Interviewer: The target is a LytTR family transcriptional regulator.

Target sequence: MQTFFFVKEQGRYVRVDFASILFIEARSNYVQIVTGSRVFMCLVSMRQIEKLLPADSFCRVHRSYIVGISSIQSFDKERIYLDDRMIPIGDRYRSALHRSVTMVRCKNGDSVLMGEEDESFVLMDDED

Starting minibinder: MSEQTFRSIVNFVILAIFKGDFKMAVKILKELLGLTDEKAKEVVDFVLKVRKEHGLTLEDYDNKNLLKNYPEIKDFVRSNQ

Folding the sequences together gives this model.
Amino acid sequence: MQTFFFVKEQGRYVRVDFASILFIEARSNYVQIVTGSRVFMCLVSMRQIEKLLPADSFCRVHRSYIVGISSIQSFDKERIYLDDRMIPIGDRYRSALHRSVTMVRCKNGDSVLMGEEDESFVLMDDED
Amino acid sequence: MSEQTFRSIVNFVILAIFKGDFKMAVKILKELLGLTDEKAKEVVDFVLKVRKEHGLTLEDYDNKNLLKNYPEIKDFVRSNQ
């Protein structure tokens, strides 16, 4: 399984490691691939580039955004926070994000004197 | 902005111009490099001039390093920022 792809730039194919990609943004008719050190620009669709990325490392979170899962610092219902950037979560993409990340459910263990055990504990229950 | 990111943007502007999408080129120059509308249009005209003077094609873009071969393009963009 490859951990990189190549982007054509200045007469050469330049290696882009998947681990370096923070997010990908769709513009009108091209995409920006944003890494920690630089930006690449490609004439490809979001659908095309999504197929080239490992599904266990990237998540389409908006019609215009794919994020690298390892670059996510935090998120809420509407936004993903990277170090210095905020990315919106589209309504139809929220479920896929929640399935792509591991969320720790914490039990209130401080009440253990009454025989309370580490069972499932939903810190935030959003079943509705 | 890193020098590599700047070169990537200018390289992509050249592509847009060579494909005839001048609106995209102007938009990129304004939004990513901060040029005014007038200055962005001057960059487009300059790149077209360089293209005409040297007979450059999309094949040349694909197979050559145009920013290295024609550094006046990058320099002109910087002077118009």

All structures and binding outcomes here are computed rather than measured.

The first round changes binder glutamate 31 to methionine, removing a salt bridge with target Arg27. How does the variant bind compared with the start?

Designer: Far more weakly, by prediction, with no reliable bound arrangement. The lost charge pairing may matter in this version. The start remains the baseline.

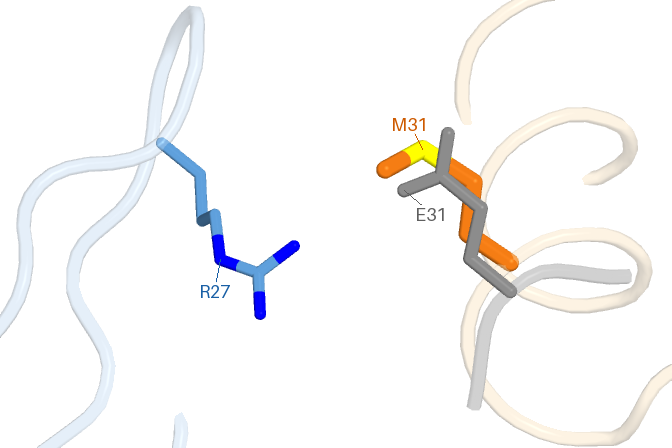
Binder glutamate 31 to methionine, with the old side chain gray, the new one orange and target Arg27 blue. Here and below, any dashes link polar atoms that lie close in one sampled model; the text goes by what most predictions agree on, which may be fewer bonds.

Interviewer: Next the binder takes leucine 15 to methionine, methionine 24 to aspartate and glutamate 31 to tyrosine. The originals respectively graze target Leu43, rest against Asn29 and pair with Arg27. Does binding survive intact?

Designer: No, predicted binding weakens greatly, and the binder's placement is uncertain. Losing Glu31 may contribute again, but no replacement is isolated.

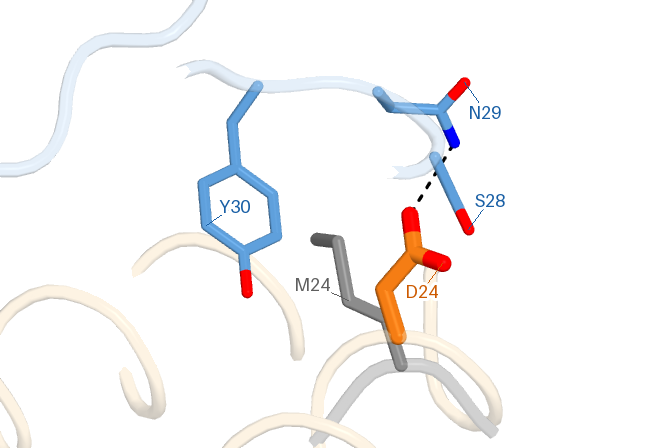
Binder methionine 24 to aspartate, beside target Ser28, Asn29 and Tyr30.

Interviewer: Take serine 8 to asparagine, phenylalanine 12 to aspartate and methionine 24 to isoleucine. Ser8 hydrogen-bonds to target Glu9 and Arg38, Phe12 covers target Tyr30, Met41, Cys42 and Leu43, and Met24 meets target Asn29. Weaker or stronger partner?

Designer: Much weaker, the prediction suggests, with no dependable complex. Putting a charge on that largely hydrophobic patch is one plausible cause.

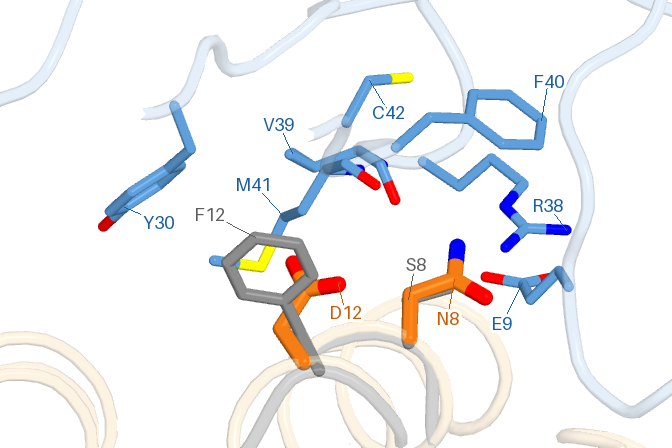
Binder phenylalanine 12 to aspartate and serine 8 to asparagine, overlaid on the earlier pose near target Glu9, Tyr30, Arg38 and Met41.

Interviewer: Leucine 15 to phenylalanine comes with leucine 32 to asparagine. The leucines brush target Leu43 and press on Met41, respectively. Better, worse or tie?

Designer: Worse, as computed, and the new contacts are uncertain. Polar asparagine may suit the target's greasy Met41 poorly.

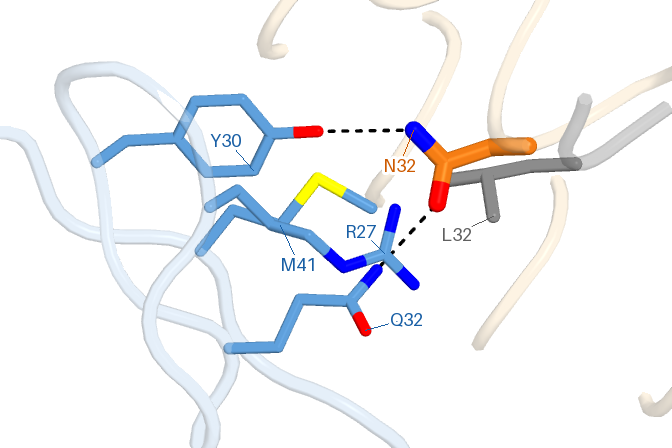
Binder leucine 32 to asparagine, near target Arg27, Tyr30, Gln32 and Met41.

Interviewer: Consider phenylalanine 12 to tyrosine, leucine 32 to valine and lysine 64 to glutamine. The first two sit on the hydrophobic patch, while Lys64 skims target Gln10 and Gly11. Would you expect these to help?

Designer: No, they should greatly hinder engagement, and no trustworthy pose emerges. Burying a hydroxyl or shortening the leucine could disturb packing.

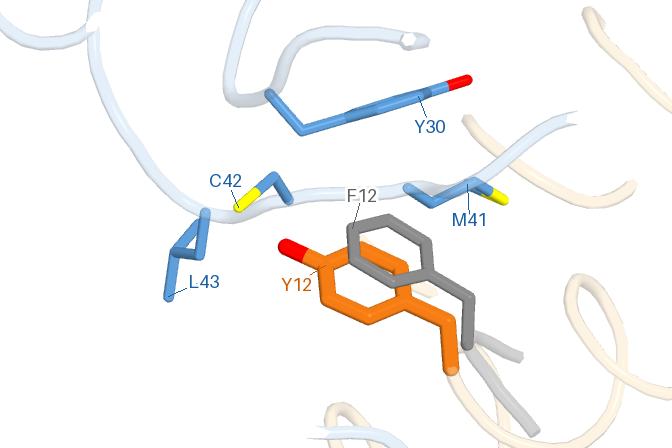
Binder phenylalanine 12 to tyrosine, with target Tyr30, Met41, Cys42 and Leu43.

Interviewer: How does binding compare after methionine 24 to histidine and leucine 67 to phenylalanine? Met24 leans on target Asn29, and Leu67 just reaches target Gln10.

Designer: It is predicted to be far weaker than the baseline's. Without a reliable complex, contacts cannot explain why.

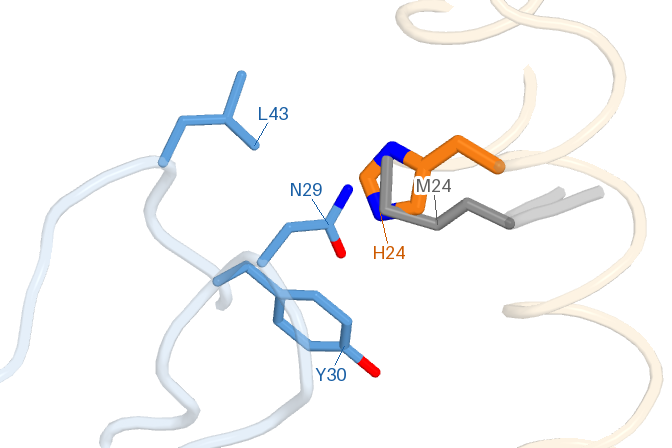
Binder methionine 24 to histidine, near target Asn29, Tyr30 and Leu43.

Interviewer: Does binding survive glutamine 4 to glutamate and asparagine 11 to serine? The originals lie against target Arg38 and Gln10, respectively.

Designer: Yes, and predicted binding improves, making this the baseline. Both contacts persist. Binder Ser2 gains a hydrogen bond to target Ser37's backbone, and the backbones of binder Leu66 and Leu67 bond to target Gln10, though binder Asp21 releases target Asn29. An acid near arginine may help, as may a smaller neighbour for Gln10.

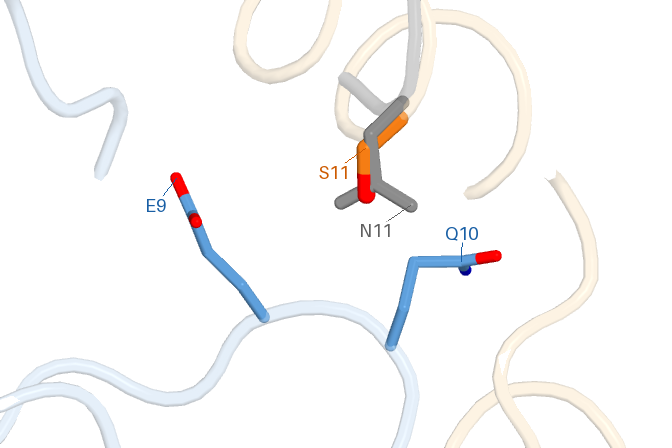
Binder asparagine 11 to serine, beside target Glu9 and Gln10.

Interviewer: Now glutamate 4 to aspartate, at the contact with target Arg38. Weaker or stronger?

Designer: Stronger in the prediction, so it is kept. Asp4 still rests on that arginine, and binder Leu67 now packs against target Gln10. The charge is unchanged, so the shorter side chain may simply fit better.

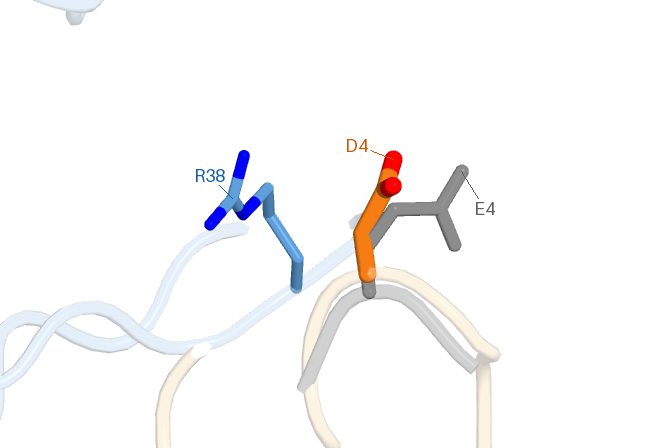
Binder glutamate 4 to aspartate, beside target Arg38.

Interviewer: This round combines alanine 16 to phenylalanine, asparagine 65 to tyrosine and asparagine 69 to aspartate. Asn65 grazes target Gln10, and the others lack lasting contacts. Better, worse or tie?

Designer: Better, as modelled, and all three carry forward. Tyr65 lies against target Gln10 and Arg12, Phe16 brushes target Asn29 and Leu43, and Asp69 finds no steady partner. Binder Tyr61 and Lys64 engage target Gln10 and Gly11, while some contacts elsewhere go. The added rings may cover more surface, but neither earns separate credit.

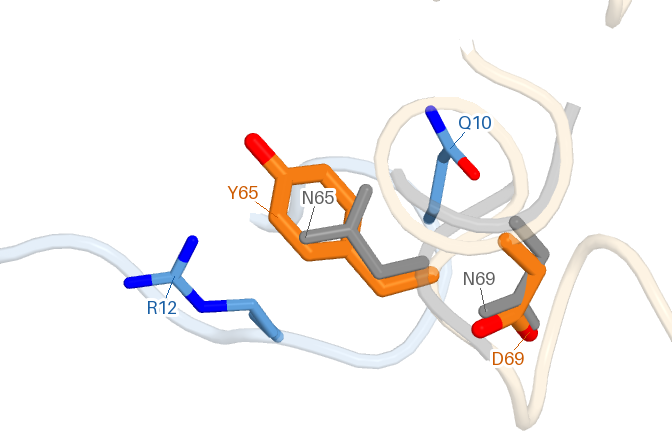
Binder asparagine 65 to tyrosine and asparagine 69 to aspartate, with target Gln10 and Arg12.

Interviewer: Would leucine 32 to lysine and tyrosine 61 to histidine help? The originals touch target Met41 and Gln10, respectively.

Designer: No, they are expected to hinder engagement severely. Lys32 hydrogen-bonds to target Gln32 but brings positive charge near target Arg27, probably causing repulsion. His61 still touches target Gln10, whose bond to binder Ser11 disappears.

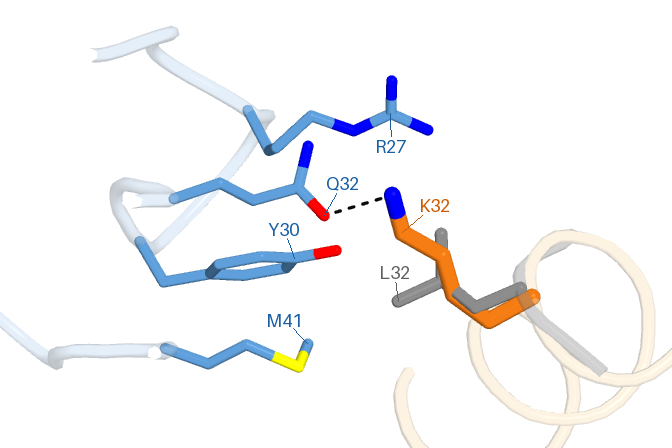
Binder leucine 32 to lysine, near target Arg27, Tyr30, Gln32 and Met41.

Interviewer: How does binding compare with isoleucine 28 to leucine, where the binder rests on target Tyr30?

Designer: It is predicted to be tighter, giving a new baseline. Leu28 keeps that contact, and binder Ile9, Phe16 and Met24 gain packing against target Met41, Leu43 and Tyr30, respectively. Moving the side chain's branch may let the helices settle better. Binder Leu32 leaves target Met41 and binder Glu31 loses its salt bridge, so that pairing seems dispensable here.

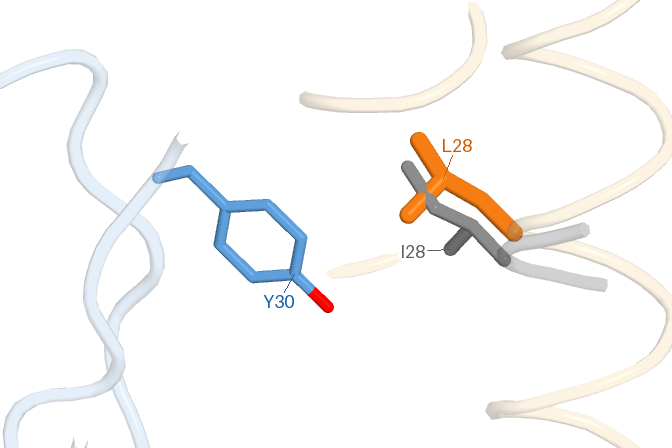
Binder isoleucine 28 to leucine, beside target Tyr30.

Interviewer: Does binding survive leucine 66 to phenylalanine? The leucine's backbone hydrogen-bonds to target Gln10.

Designer: No, computed binding weakens sharply. Phe66 hardly reaches that glutamine, and binder Tyr65 stops packing against it. The bulkier ring may displace the loop.

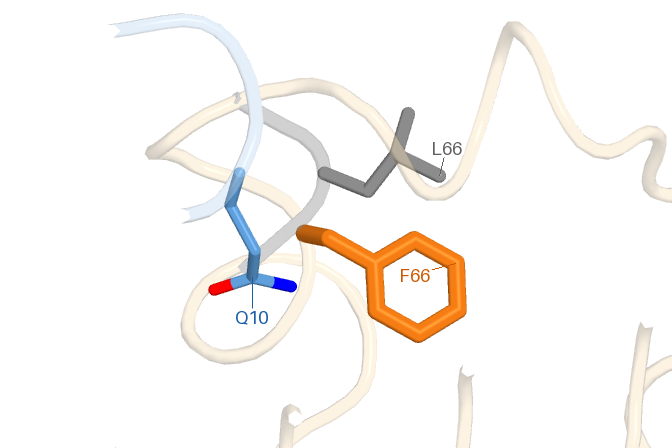
Binder leucine 66 to phenylalanine, near target Gln10.

Interviewer: Next are methionine 24 to glutamine and tyrosine 65 to aspartate. Met24 contacts target Asn29 and Tyr30, while Tyr65 lies on target Gln10 and Arg12, hydrogen-bonding to the latter. Weaker or stronger?

Designer: Apparently neither, by prediction, so the baseline stands. Gln24 hydrogen-bonds to target Asn29, Asp65 only skims target Gln10, and binder Glu31 regains its salt bridge. Gains and losses may cancel.

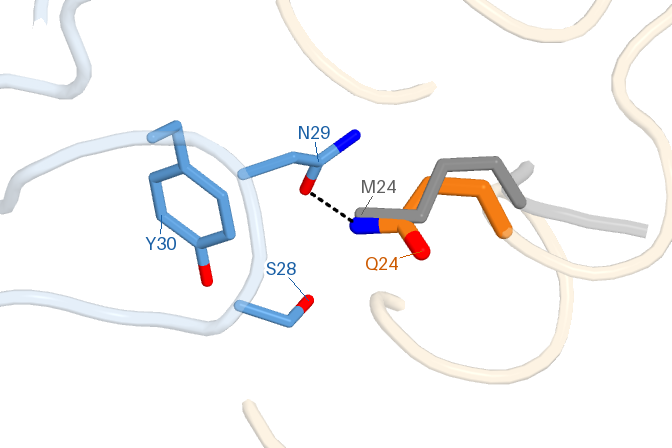
Binder methionine 24 to glutamine, beside target Ser28, Asn29 and Tyr30.

Interviewer: Take phenylalanine 12 to isoleucine, aspartate 62 to glutamine and asparagine 63 to tyrosine. Phe12 covers the hydrophobic patch, Asp62's backbone bonds to target Lys8, and Asn63 brushes target Gly11. Better, worse or tie?

Designer: Far worse, as predicted. Gln62 and Tyr63 preserve those contacts, but Ile12 misses target Cys42. Binder Ser8 releases target Arg38, and binder Arg7 approaches target Arg12 and Arg38. Poorer packing and repulsion could both contribute.

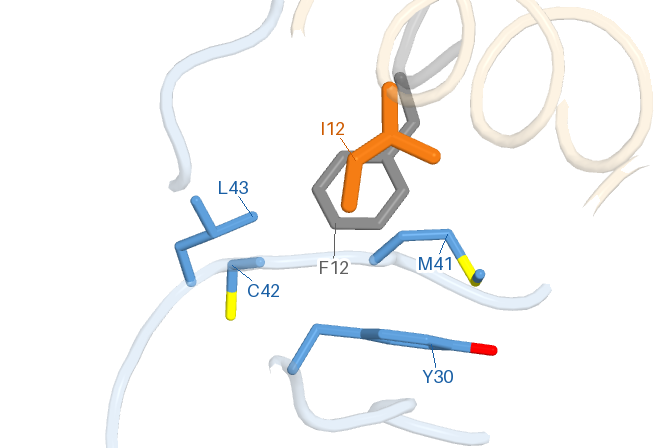
Binder phenylalanine 12 to isoleucine, with target Tyr30, Met41, Cys42 and Leu43.

Interviewer: Would threonine 5 to valine and serine 8 to arginine help? Thr5 touches target Val39 and hydrogen-bonds to its backbone, while Ser8 bonds to target Glu9 and Arg38.

Designer: No, predicted engagement suffers greatly, leaving the pose unresolved. Both hydroxyls vanish, and the new arginine may crowd the site or repel target Arg38.

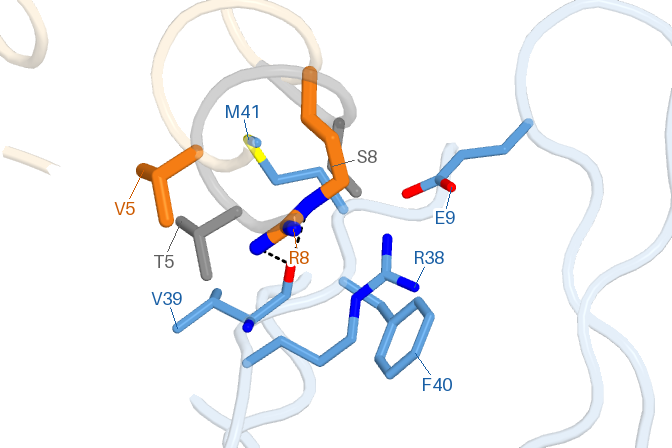
Binder serine 8 to arginine and threonine 5 to valine, near target Glu9, Arg38 and Val39.

Interviewer: How does binding compare after isoleucine 9 to valine and asparagine 63 to tyrosine? Ile9 presses on target Met41, and Asn63 grazes target Gly11.

Designer: It is modelled as far weaker. Val9 retains its contact and Tyr63 brushes target Lys8 and Gly11. The backbone bond to Gly11 shifts from binder Tyr61 to Asp62, and binder Met24 leaves target Tyr30. Either replacement might unsettle the fit.

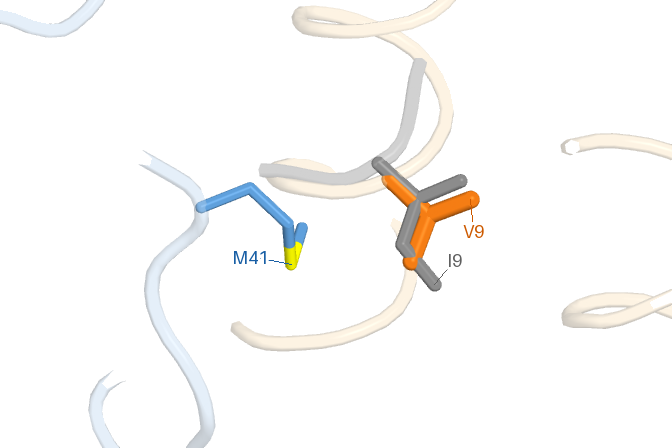
Binder isoleucine 9 to valine, beside target Met41.

Interviewer: Does binding survive tyrosine 61 to glutamine? Tyr61 rests on target Gln10 and shares a backbone hydrogen bond with target Gly11.

Designer: No, predicted binding falls steeply. Gln61 has no lasting target contact, and binder Asp62 and Lys64 rearrange their bonds. Even a new salt bridge from Asp62 to target Lys8 does not compensate. The tyrosine probably positions this segment.

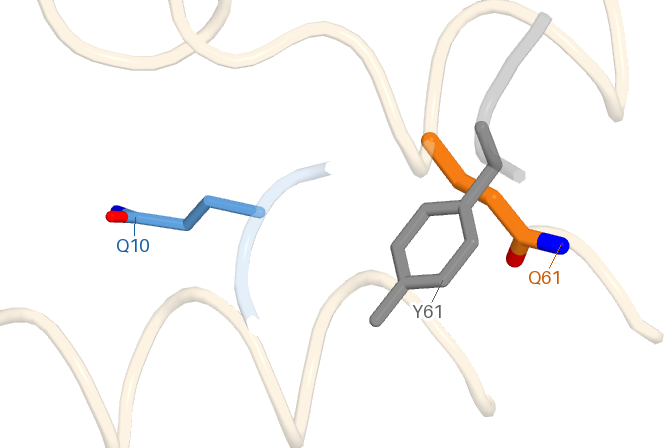
Binder tyrosine 61 to glutamine, near target Gln10.

Interviewer: Consider aspartate 4 to glutamine, serine 8 to tryptophan and aspartate 62 to serine. Asp4 contacts target Arg38, Ser8 bonds to target Glu9 and Arg38, and Asp62's backbone bonds to target Lys8. Weaker or stronger?

Designer: Much weaker, the prediction indicates. Gln4 keeps the packing but loses a backbone bond to target Arg38, while Ser62 keeps its bond. Trp8 spreads over target Val7, Lys8, Glu9, Val14, Phe40 and Met41, bonding to Met41's backbone. That coverage may not repay losing serine's hydrogen bonds, though the replacements are not separated.

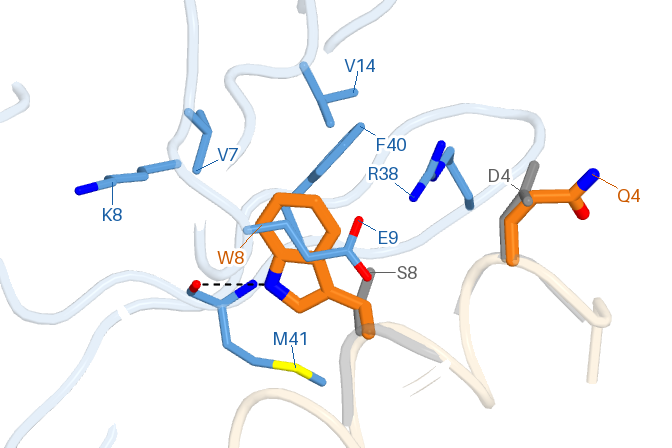
Binder serine 8 to tryptophan and aspartate 4 to glutamine, near target Glu9, Arg38, Phe40 and Met41.

Interviewer: Which design comes out best overall?

Designer: The one carrying Asp4, Ser11, Phe16, Leu28, Tyr65 and Asp69. It is predicted to bind far better than the start, with a confidently modelled interface.

Final sequence: MSEDTFRSIVSFVILFIFKGDFKMAVKLLKELLGLTDEKAKEVVDFVLKVRKEHGLTLEDYDNKYLLKDYPEIKDFVRSNQ

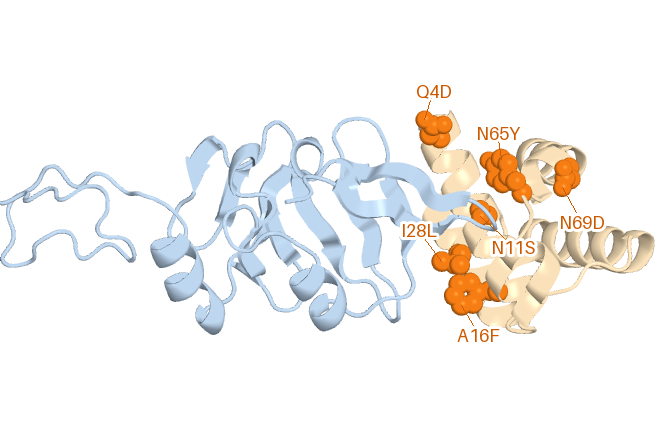
The whole final complex, with the target pale blue, the binder pale orange and side chains that differ from the start as orange spheres.

Interviewer: What does this target want from a binder?

Designer: The predictions favor small polar side chains along the binder's first helix: Asp4 against target Arg38, Thr5 at target Val39, Ser8 between target Glu9 and Arg38, and Ser11 at target Gln10. Over the target's Tyr30, Met41, Cys42 and Leu43, they favor binder Phe12 surrounded by hydrophobic Ile9, Phe16, Met24 and Leu28. They also favor keeping binder Tyr61 and Leu66, in a segment whose backbone bonds to target Lys8, Gln10 and Gly11. Binder positions 24 and 65 allow some latitude, at least when changed together.

The predictions disfavor glutamine at binder position 61 and phenylalanine at 66, and methionine at 31 in the starting design. More tentatively, since those replacements come in groups, they advise against bulk at 8, replacing Phe12, or placing positive charge beside target Arg27.